The target was 2-amino-4-hydroxy-6-hydroxymethyldihydropteridine pyrophosphokinase from Cardiobacteriaceae.

Target sequence: MHQHHTWIAFGSNQDQPIQQLLVARNRLAQHSGVTEIKASSLYKTPPWGYEQQPDFYNAVIHYKTNLSPLKLLELLQTIEQEQHRMRTIKNGPRTLDLDILLFDNETLETDLLTLPHPRMHERAFVIQPLTEISPNICIGKYGKAEALLKQLDTSHQTKLKIEYWK

Starting minibinder sequence: MSFDEIEKAAEEMLKIVKRERITGREVKENMKLVKKAKRDLEKLEKEGGKDDPGAREYKKLKVWLNLIEYFLLQREEELRRQ

Folding the sequences together gives this model.
Amino acid sequence: MHQHHTWIAFGSNQDQPIQQLLVARNRLAQHSGVTEIKASSLYKTPPWGYEQQPDFYNAVIHYKTNLSPLKLLELLQTIEQEQHRMRTIKNGPRTLDLDILLFDNETLETDLLTLPHPRMHERAFVIQPLTEISPNICIGKYGKAEALLKQLDTSHQTKLKIEYWK
Amino acid sequence: MSFDEIEKAAEEMLKIVKRERITGREVKENMKLVKKAKRDLEKLEKEGGKDDPGAREYKKLKVWLNLIEYFLLQREEELRRQ
């Protein structure tokens, strides 16, 4: 029975995005196959260049799990579908994104799942919260999160101080 | 409050916050309770003990109480808009 470490990105900009993230976090916390280790703050990012788009809210959470990467992906997809079904027009835009960023030190490239998550190293809204909770974590060949963060523009990111997320 | 008492309180607060109608008094009372529950849970976690349910169980309940607090805040805002 293996215990693995995984980092999951949480994101939403639809239908009460903070609620979407809280419900998803609780759903994962209740699942017997995962254990929450540490959560980043919530971050807010205004839309890039689009005045009519809502703000994006995001966080990264570190978990232990006994699930395989594919079983974890299946769980995350189930949660996304549950929340899409509850609050939105069927077949409308997604209200919640849950992405596996890293799983132990594994490198995986399949039709279903790529690890480390592709392009995560270029995204301030991923690297900033990841660095908050795991500054020395390595992202494959791209190096440590802390070093990557120094190269990214985080000036549009707002770290939220929210009691019900800590 | 004990761990079990906090769990029971969380179950009851969740039922209340999901009702079609909730009064301002009920929101205020439950907001006090959820904040007390969070403080008590943190104290229990720091103290530990022989009947300690473990770090996973503390985290589960903490995440649950945070969600309840959020719902209470939304109900408070709904009442202000009336």

All structures and binding effects described here were predicted by computation, and none was measured.

The first step changed lysine 59 to methionine and phenylalanine 71 to tyrosine, both in the binder's third helix, and predicted binding was stronger. Lys59 had formed a salt bridge with the target's Glu36 but also lay near its positively charged Arg25. Methionine kept the packing against Glu36 without that repulsion, while Tyr71 rested on target Gln19 as phenylalanine had. Relief of the repulsion may have helped, though neither swap was tried alone. This design became the template, the running best on which further swaps were made.

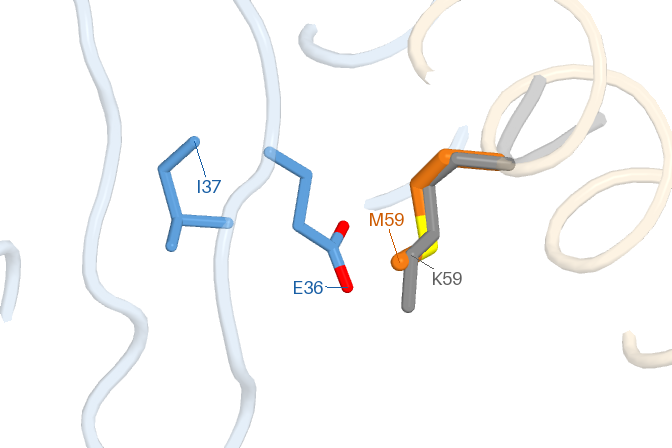
Lysine 59 to methionine is shown beside target Glu36 and Ile37, with the old side chain gray, the new one orange and the target's residues blue. Here and below, any dashes link polar atoms that lie close in one sampled model; the text follows the consensus of the predictions, so the two can differ.

The next step combined lysine 38 to leucine, tyrosine 58 to phenylalanine and tryptophan 64 to lysine. Predicted affinity fell sharply, and the binder could not be placed reliably on the target. Lys38, in the second helix, had donated a hydrogen bond to the backbone of target Glu163, which a leucine side chain cannot do. Tyr58 had made no consistent contact, and Trp64 had only grazed target Asn26. The lost bond was one possible cause, and the template stayed unchanged.

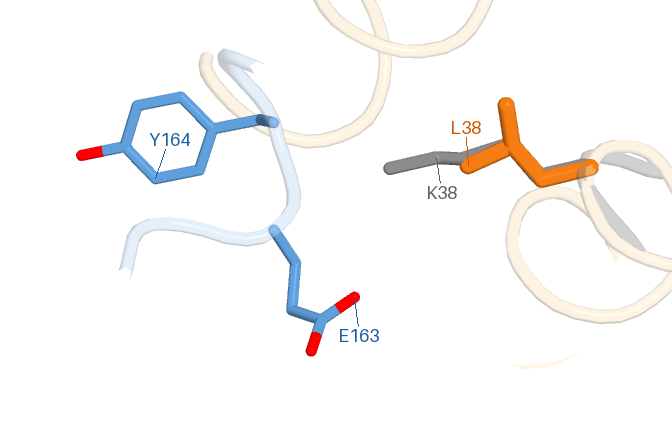
Lysine 38 to leucine is overlaid on the template's pose near target Glu163 and Tyr164.

With arginine 56 to glutamine and lysine 62 to glycine, the binder was predicted to bind far more weakly, and the swaps were dropped. Arg56 had hydrogen-bonded to the target backbone at His31 and Val34 and lain against Thr35, while Lys62 had reached the backbone of target Lys166. The variant had no dependable bound structure. Glutamine may have been too short to replace arginine, and glycine may have loosened the third helix.

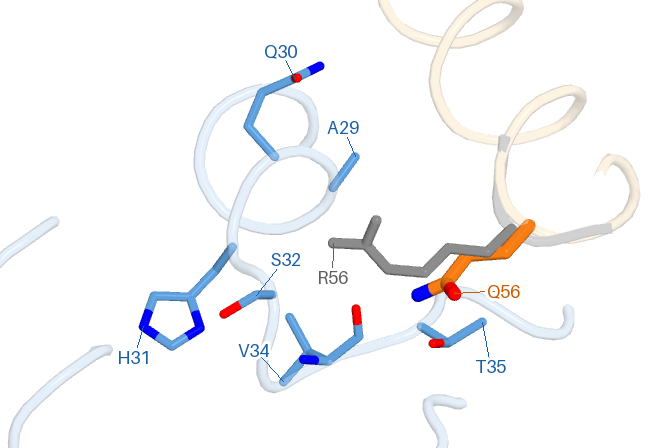
Arginine 56 to glutamine is superimposed on the template's pose beside target His31, Val34 and Thr35.

Changing valine 63 to glutamine and tyrosine 70 to leucine was expected to hurt greatly, and the template was retained. Val63 had nestled against Arg25, Asn26 and Ala29 on a target helix, and Tyr70 had spanned the target's Ile18, Gln19, Leu22 and Tyr164. How the variant would sit was uncertain, but a longer, polar side chain at the first site or the loss of a broad ring at the second could have spoiled the fit.

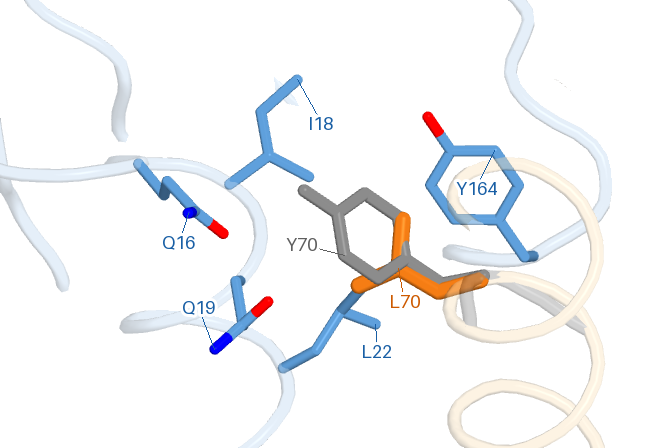
Tyrosine 70 to leucine is laid onto the template's pose among target Ile18, Gln19, Leu22 and Tyr164.

Isoleucine 16 to threonine, lysine 32 to alanine and tryptophan 64 to lysine came next, and predicted affinity rose. Binder positions 16 and 32, in the first and second helices, had no lasting contact with the target before or after. Lys64 brushed target Gln30 as well as Asn26. Nearby, the binder's Lys60 gained a backbone hydrogen bond to Gln30, and its Leu67 gained packing on target Val23. The swapped residues' own contacts did little to explain the gain, which may have reflected a small resettling of the helix. All three swaps entered the template, showing that Lys64, part of an earlier rejected set, was acceptable in this company.

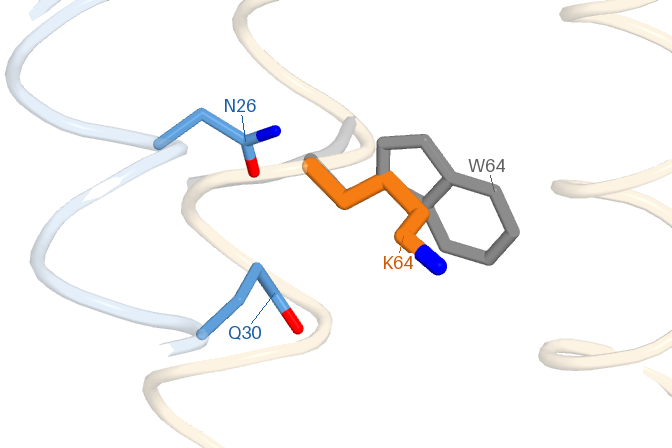
Tryptophan 64 to lysine appears with target Asn26 and Gln30.

After asparagine 66 to leucine and leucine 67 to lysine, predicted binding was much weaker, and neither swap was kept. Asn66 had touched target Tyr164 and hydrogen-bonded to the backbone of target Lys166, while Leu67 had covered the target's Leu22, Val23 and Asn26. No trustworthy complex emerged. The pair removed a hydrogen-bonding amide and would have brought a charge onto a largely nonpolar patch, either of which could have been costly.

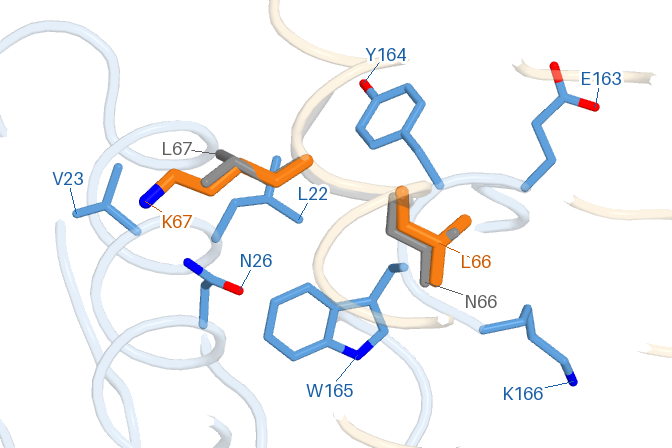
Asparagine 66 to leucine and leucine 67 to lysine are overlaid on the template's pose near target Leu22, Val23, Asn26, Tyr164 and Lys166.

A variant carrying lysine 64 to histidine and tyrosine 71 to lysine was predicted to bind far worse and was set aside. His64 only skimmed target Asn26, and Lys71 scarcely reached target Gln19, against which the tyrosine ring had packed. The backbone hydrogen bond from binder Lys60 to target Gln30 also disappeared. A flexible lysine was probably a poor substitute for a flat ring, although the histidine may have contributed.

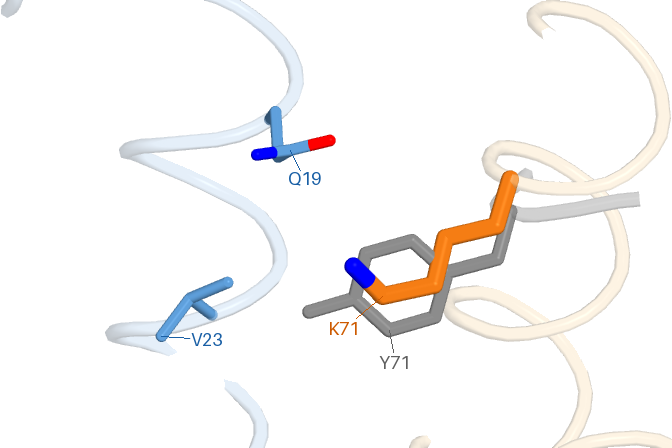
Tyrosine 71 to lysine is drawn with target Gln19 and Val23.

Lysine 60 to alanine with tyrosine 71 to phenylalanine left predicted binding about the same, so the template stood. Ala60 gave up packing on target Gln30 but kept the backbone hydrogen bond, and Phe71 still lay against target Gln19. Binder Tyr70 gained a hydrogen bond to Gln19 and lost touch with target Ile18, while binder Arg56 lost its bond to target Thr35. Unless opposing effects cancelled, neither the long side chain at 60 nor the hydroxyl at 71 mattered much.

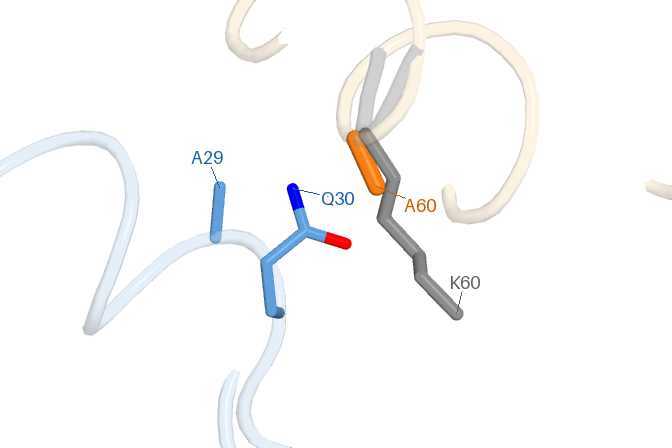
Lysine 60 to alanine is shown next to target Ala29 and Gln30.

The following step changed the binder's valine 34 to leucine and glutamate 69 to leucine, and the result was predicted to bind more tightly. Position 34, in the second helix, made no regular target contact in either form. Glu69 had touched target Tyr164 while holding its negative charge close to target Glu163, whereas Leu69 packed against both. Removing that repulsion was a plausible source of the gain, though an indirect effect of Leu34 could not be excluded. Both swaps joined the template, even though binder Lys38 and Lys62 lost their hydrogen bonds to the target backbone, which suggested that those bonds were dispensable here.

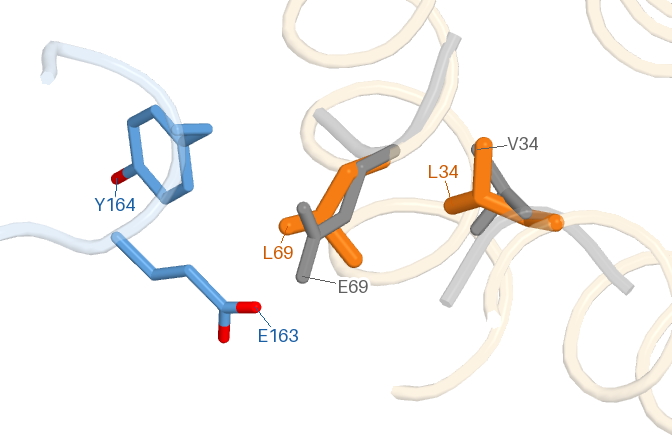
Glutamate 69 to leucine and valine 34 to leucine appear with target Glu163 and Tyr164.

Valine 63 to leucine and tyrosine 70 to phenylalanine made little difference to predicted affinity and were not adopted. Phe70 kept all of tyrosine's packing partners, implying that the ring mattered more than the hydroxyl. Leu63 stayed against target Arg25 and made a backbone hydrogen bond to Asn26, but no longer packed on Asn26 or Ala29. Binder Lys60 now touched Ala29, and binder Arg56 shifted from the target's Val34 and Thr35 to the backbone of Ala29 and Gln30, apparently an even exchange.

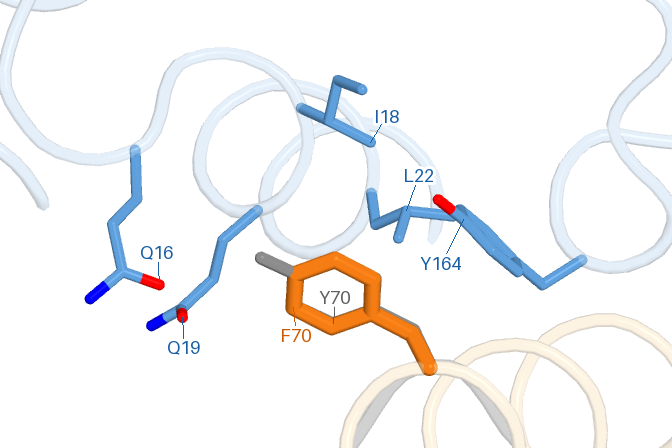
Tyrosine 70 to phenylalanine is seen among target Ile18, Gln19, Leu22 and Tyr164.

When arginine 56 to lysine was paired with valine 63 to methionine, predicted affinity fell, and the template remained. Lys56 bonded to the target backbone at Ala29, His31 and Val34 but lacked arginine's hydrogen bond and packing with Thr35. Met63 preserved valine's contacts and, like binder Lys64, gained a backbone hydrogen bond to target Asn26, while binder Leu67 parted from target Val23. The new bonds seemingly did not make up for the losses at Thr35 and Val23.

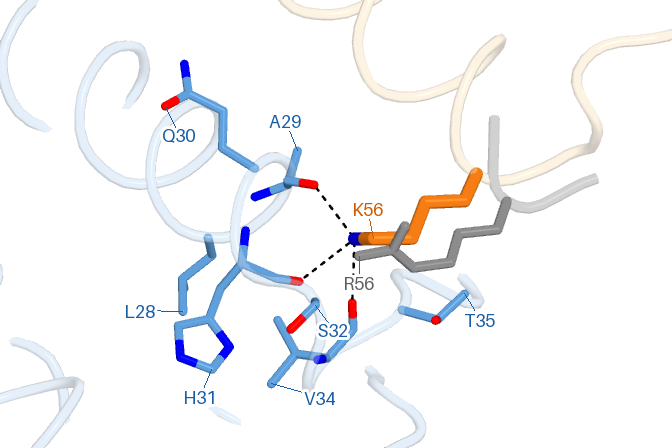
Arginine 56 to lysine is drawn beside target Ala29, His31, Val34 and Thr35.

Leucine 67 to arginine together with tyrosine 70 to alanine made predicted binding far weaker, and both were discarded. Leu67 and Tyr70 had jointly covered target Leu22 and its neighbours. The variant found no convincing placement, plausibly because arginine brought a charge to this patch while alanine left much of it bare.

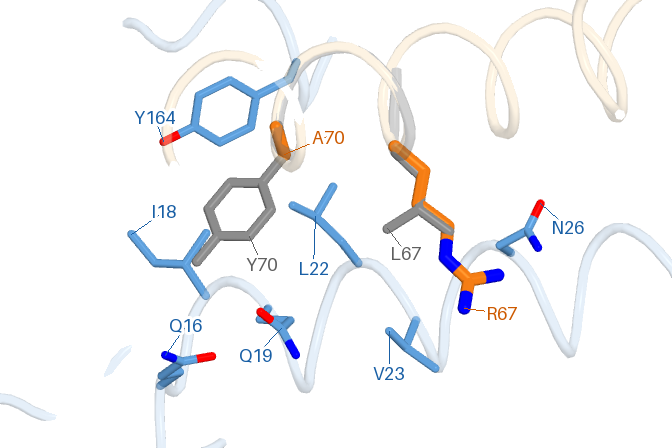
Tyrosine 70 to alanine and leucine 67 to arginine are laid onto the template's pose near target Ile18, Gln19, Leu22, Val23 and Tyr164.

Another step introduced lysine 60 to asparagine, valine 63 to arginine and lysine 64 to arginine. The design was predicted to bind much worse and was not carried forward. Its contacts could not be assigned with confidence, but Arg63 would have put a bulky positive group where valine had fitted against target Arg25. That seemed the likeliest difficulty, although Lys60's packing on target Gln30 and Lys64's glancing contacts were also at stake.

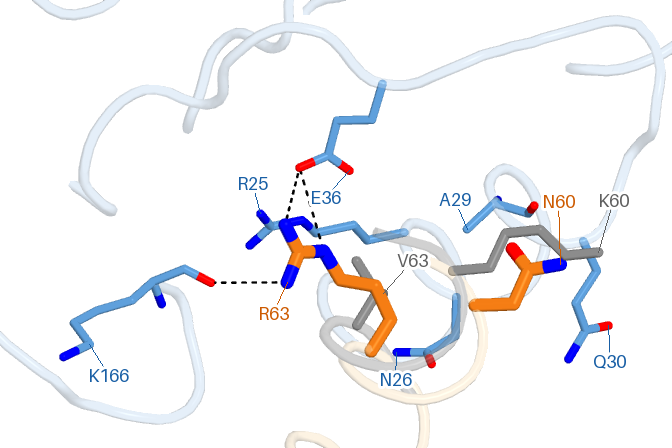
Valine 63 to arginine and lysine 60 to asparagine are shown with target Arg25, Asn26, Ala29 and Gln30.

Swapping leucine 67 to methionine and tyrosine 70 to histidine was expected to hurt, so the template was kept. Met67 touched the same target residues as leucine. His70 hydrogen-bonded to target Gln19 and still packed there and on Leu22 and Tyr164, but did not reach Ile18. The smaller, more polar ring may have suited this site less well, though methionine's flexibility could also have carried a cost.

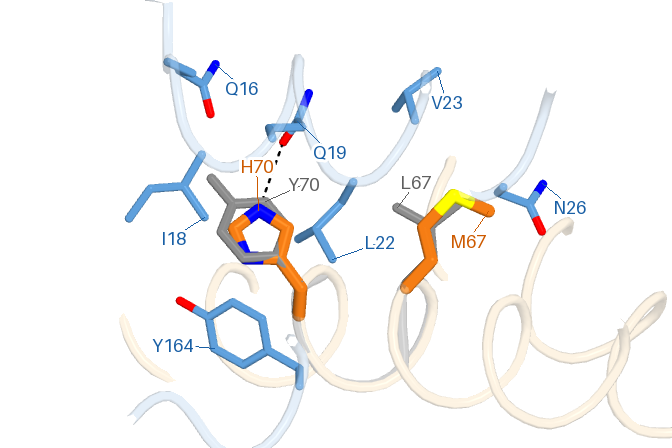
Tyrosine 70 to histidine and leucine 67 to methionine appear among target Ile18, Gln19, Leu22, Val23, Asn26 and Tyr164.

With lysine 15 to alanine, glutamate 42 to lysine and leucine 69 to histidine, predicted affinity was essentially unchanged, and so was the template. Binder positions 15 and 42 had no persistent target contacts. His69 lay against target Glu163 and Tyr164 as leucine had, consistent with a site that accepted different side chains provided they were not acidic. Binder Lys38 regained its bond to the Glu163 backbone, and binder Asn66 gained packing and a hydrogen bond at target Trp165, without a net predicted benefit.

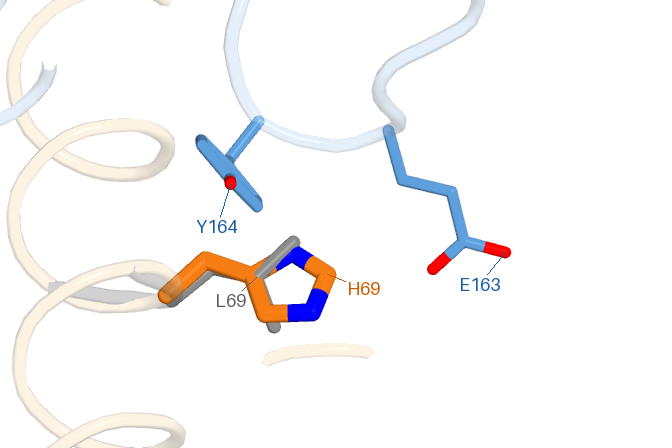
Leucine 69 to histidine is drawn against target Glu163 and Tyr164.

Arginine 56 to aspartate, leucine 67 to isoleucine and leucine 69 to isoleucine followed. Predicted affinity fell steeply, the bound arrangement was unresolved, and the swaps were dropped. Short, acidic aspartate could not have donated arginine's hydrogen bonds to the target backbone at His31 and Val34. The isoleucines, which branch closer to the main chain than leucine, may also have disturbed packing around target Leu22 and Tyr164.

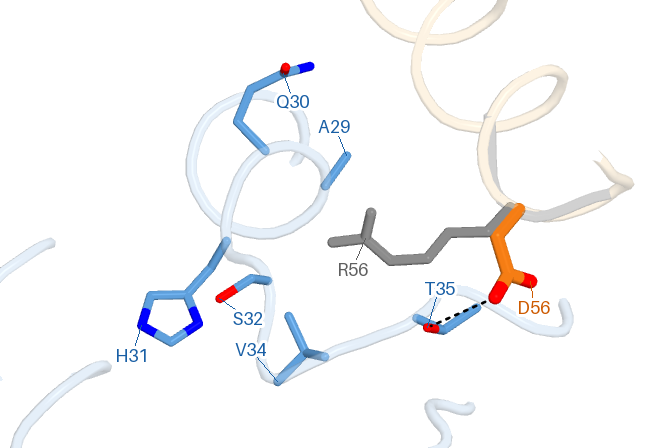
Arginine 56 to aspartate is shown near target His31, Val34 and Thr35.

A design with valine 63 to aspartate and leucine 73 to methionine was predicted to bind far more weakly and did not replace the template. It yielded no reliable complex. Although target Arg25 offered an opposite charge, pressing a carboxylate against Asn26 and Ala29 would probably have stripped it of water at considerable cost. The change at Leu73, which had rested on target Tyr164, could not be judged separately.

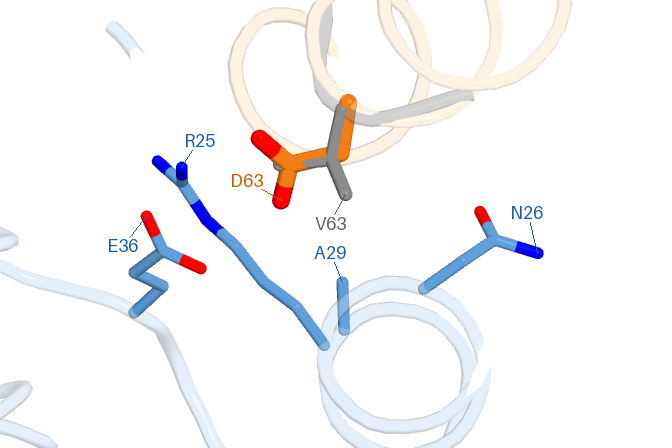
Valine 63 to aspartate is superimposed on the template's pose beside target Arg25, Asn26, Ala29 and Glu36.

The best design overall was the template formed in the ninth step. It carried isoleucine 16 to threonine, lysine 32 to alanine, valine 34 to leucine, lysine 59 to methionine, tryptophan 64 to lysine, glutamate 69 to leucine and phenylalanine 71 to tyrosine. It was predicted to bind far better than the starting design, and its interface was modelled with confidence.

Final sequence: MSFDEIEKAAEEMLKTVKRERITGREVKENMALLKKAKRDLEKLEKEGGKDDPGAREYMKLKVKLNLILYYLLQREEELRRQ

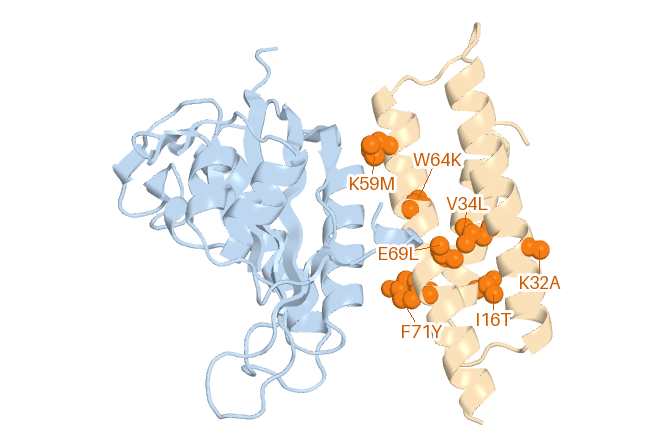
The whole final complex is shown with the target pale blue, the binder pale orange and the side chains that differ from the start as orange spheres.

Against this target, the predictions favored an interface carried by the binder's third helix, with a nonpolar centre. Position 63 suited valine or leucine beside target Arg25, position 67 suited leucine over target Leu22 and Val23, and position 70 suited tyrosine or phenylalanine reaching from target Ile18 to Tyr164. At one end they favored arginine at 56, bonding to the target backbone and Thr35. At the other they favored an aromatic ring at 71 against target Gln19, with binder Asn66 and Leu73 retained against Tyr164.

The predictions also favored designs without like charges facing each other, with methionine at 59 near target Arg25 and leucine or histidine at 69 beside target Glu163. Because swaps always came in groups, these preferences remained inferences. On that evidence, the things to avoid were charged or strongly polar side chains at 63 and 67, loss of the rings at 70 and 71, and shorter replacements for Arg56.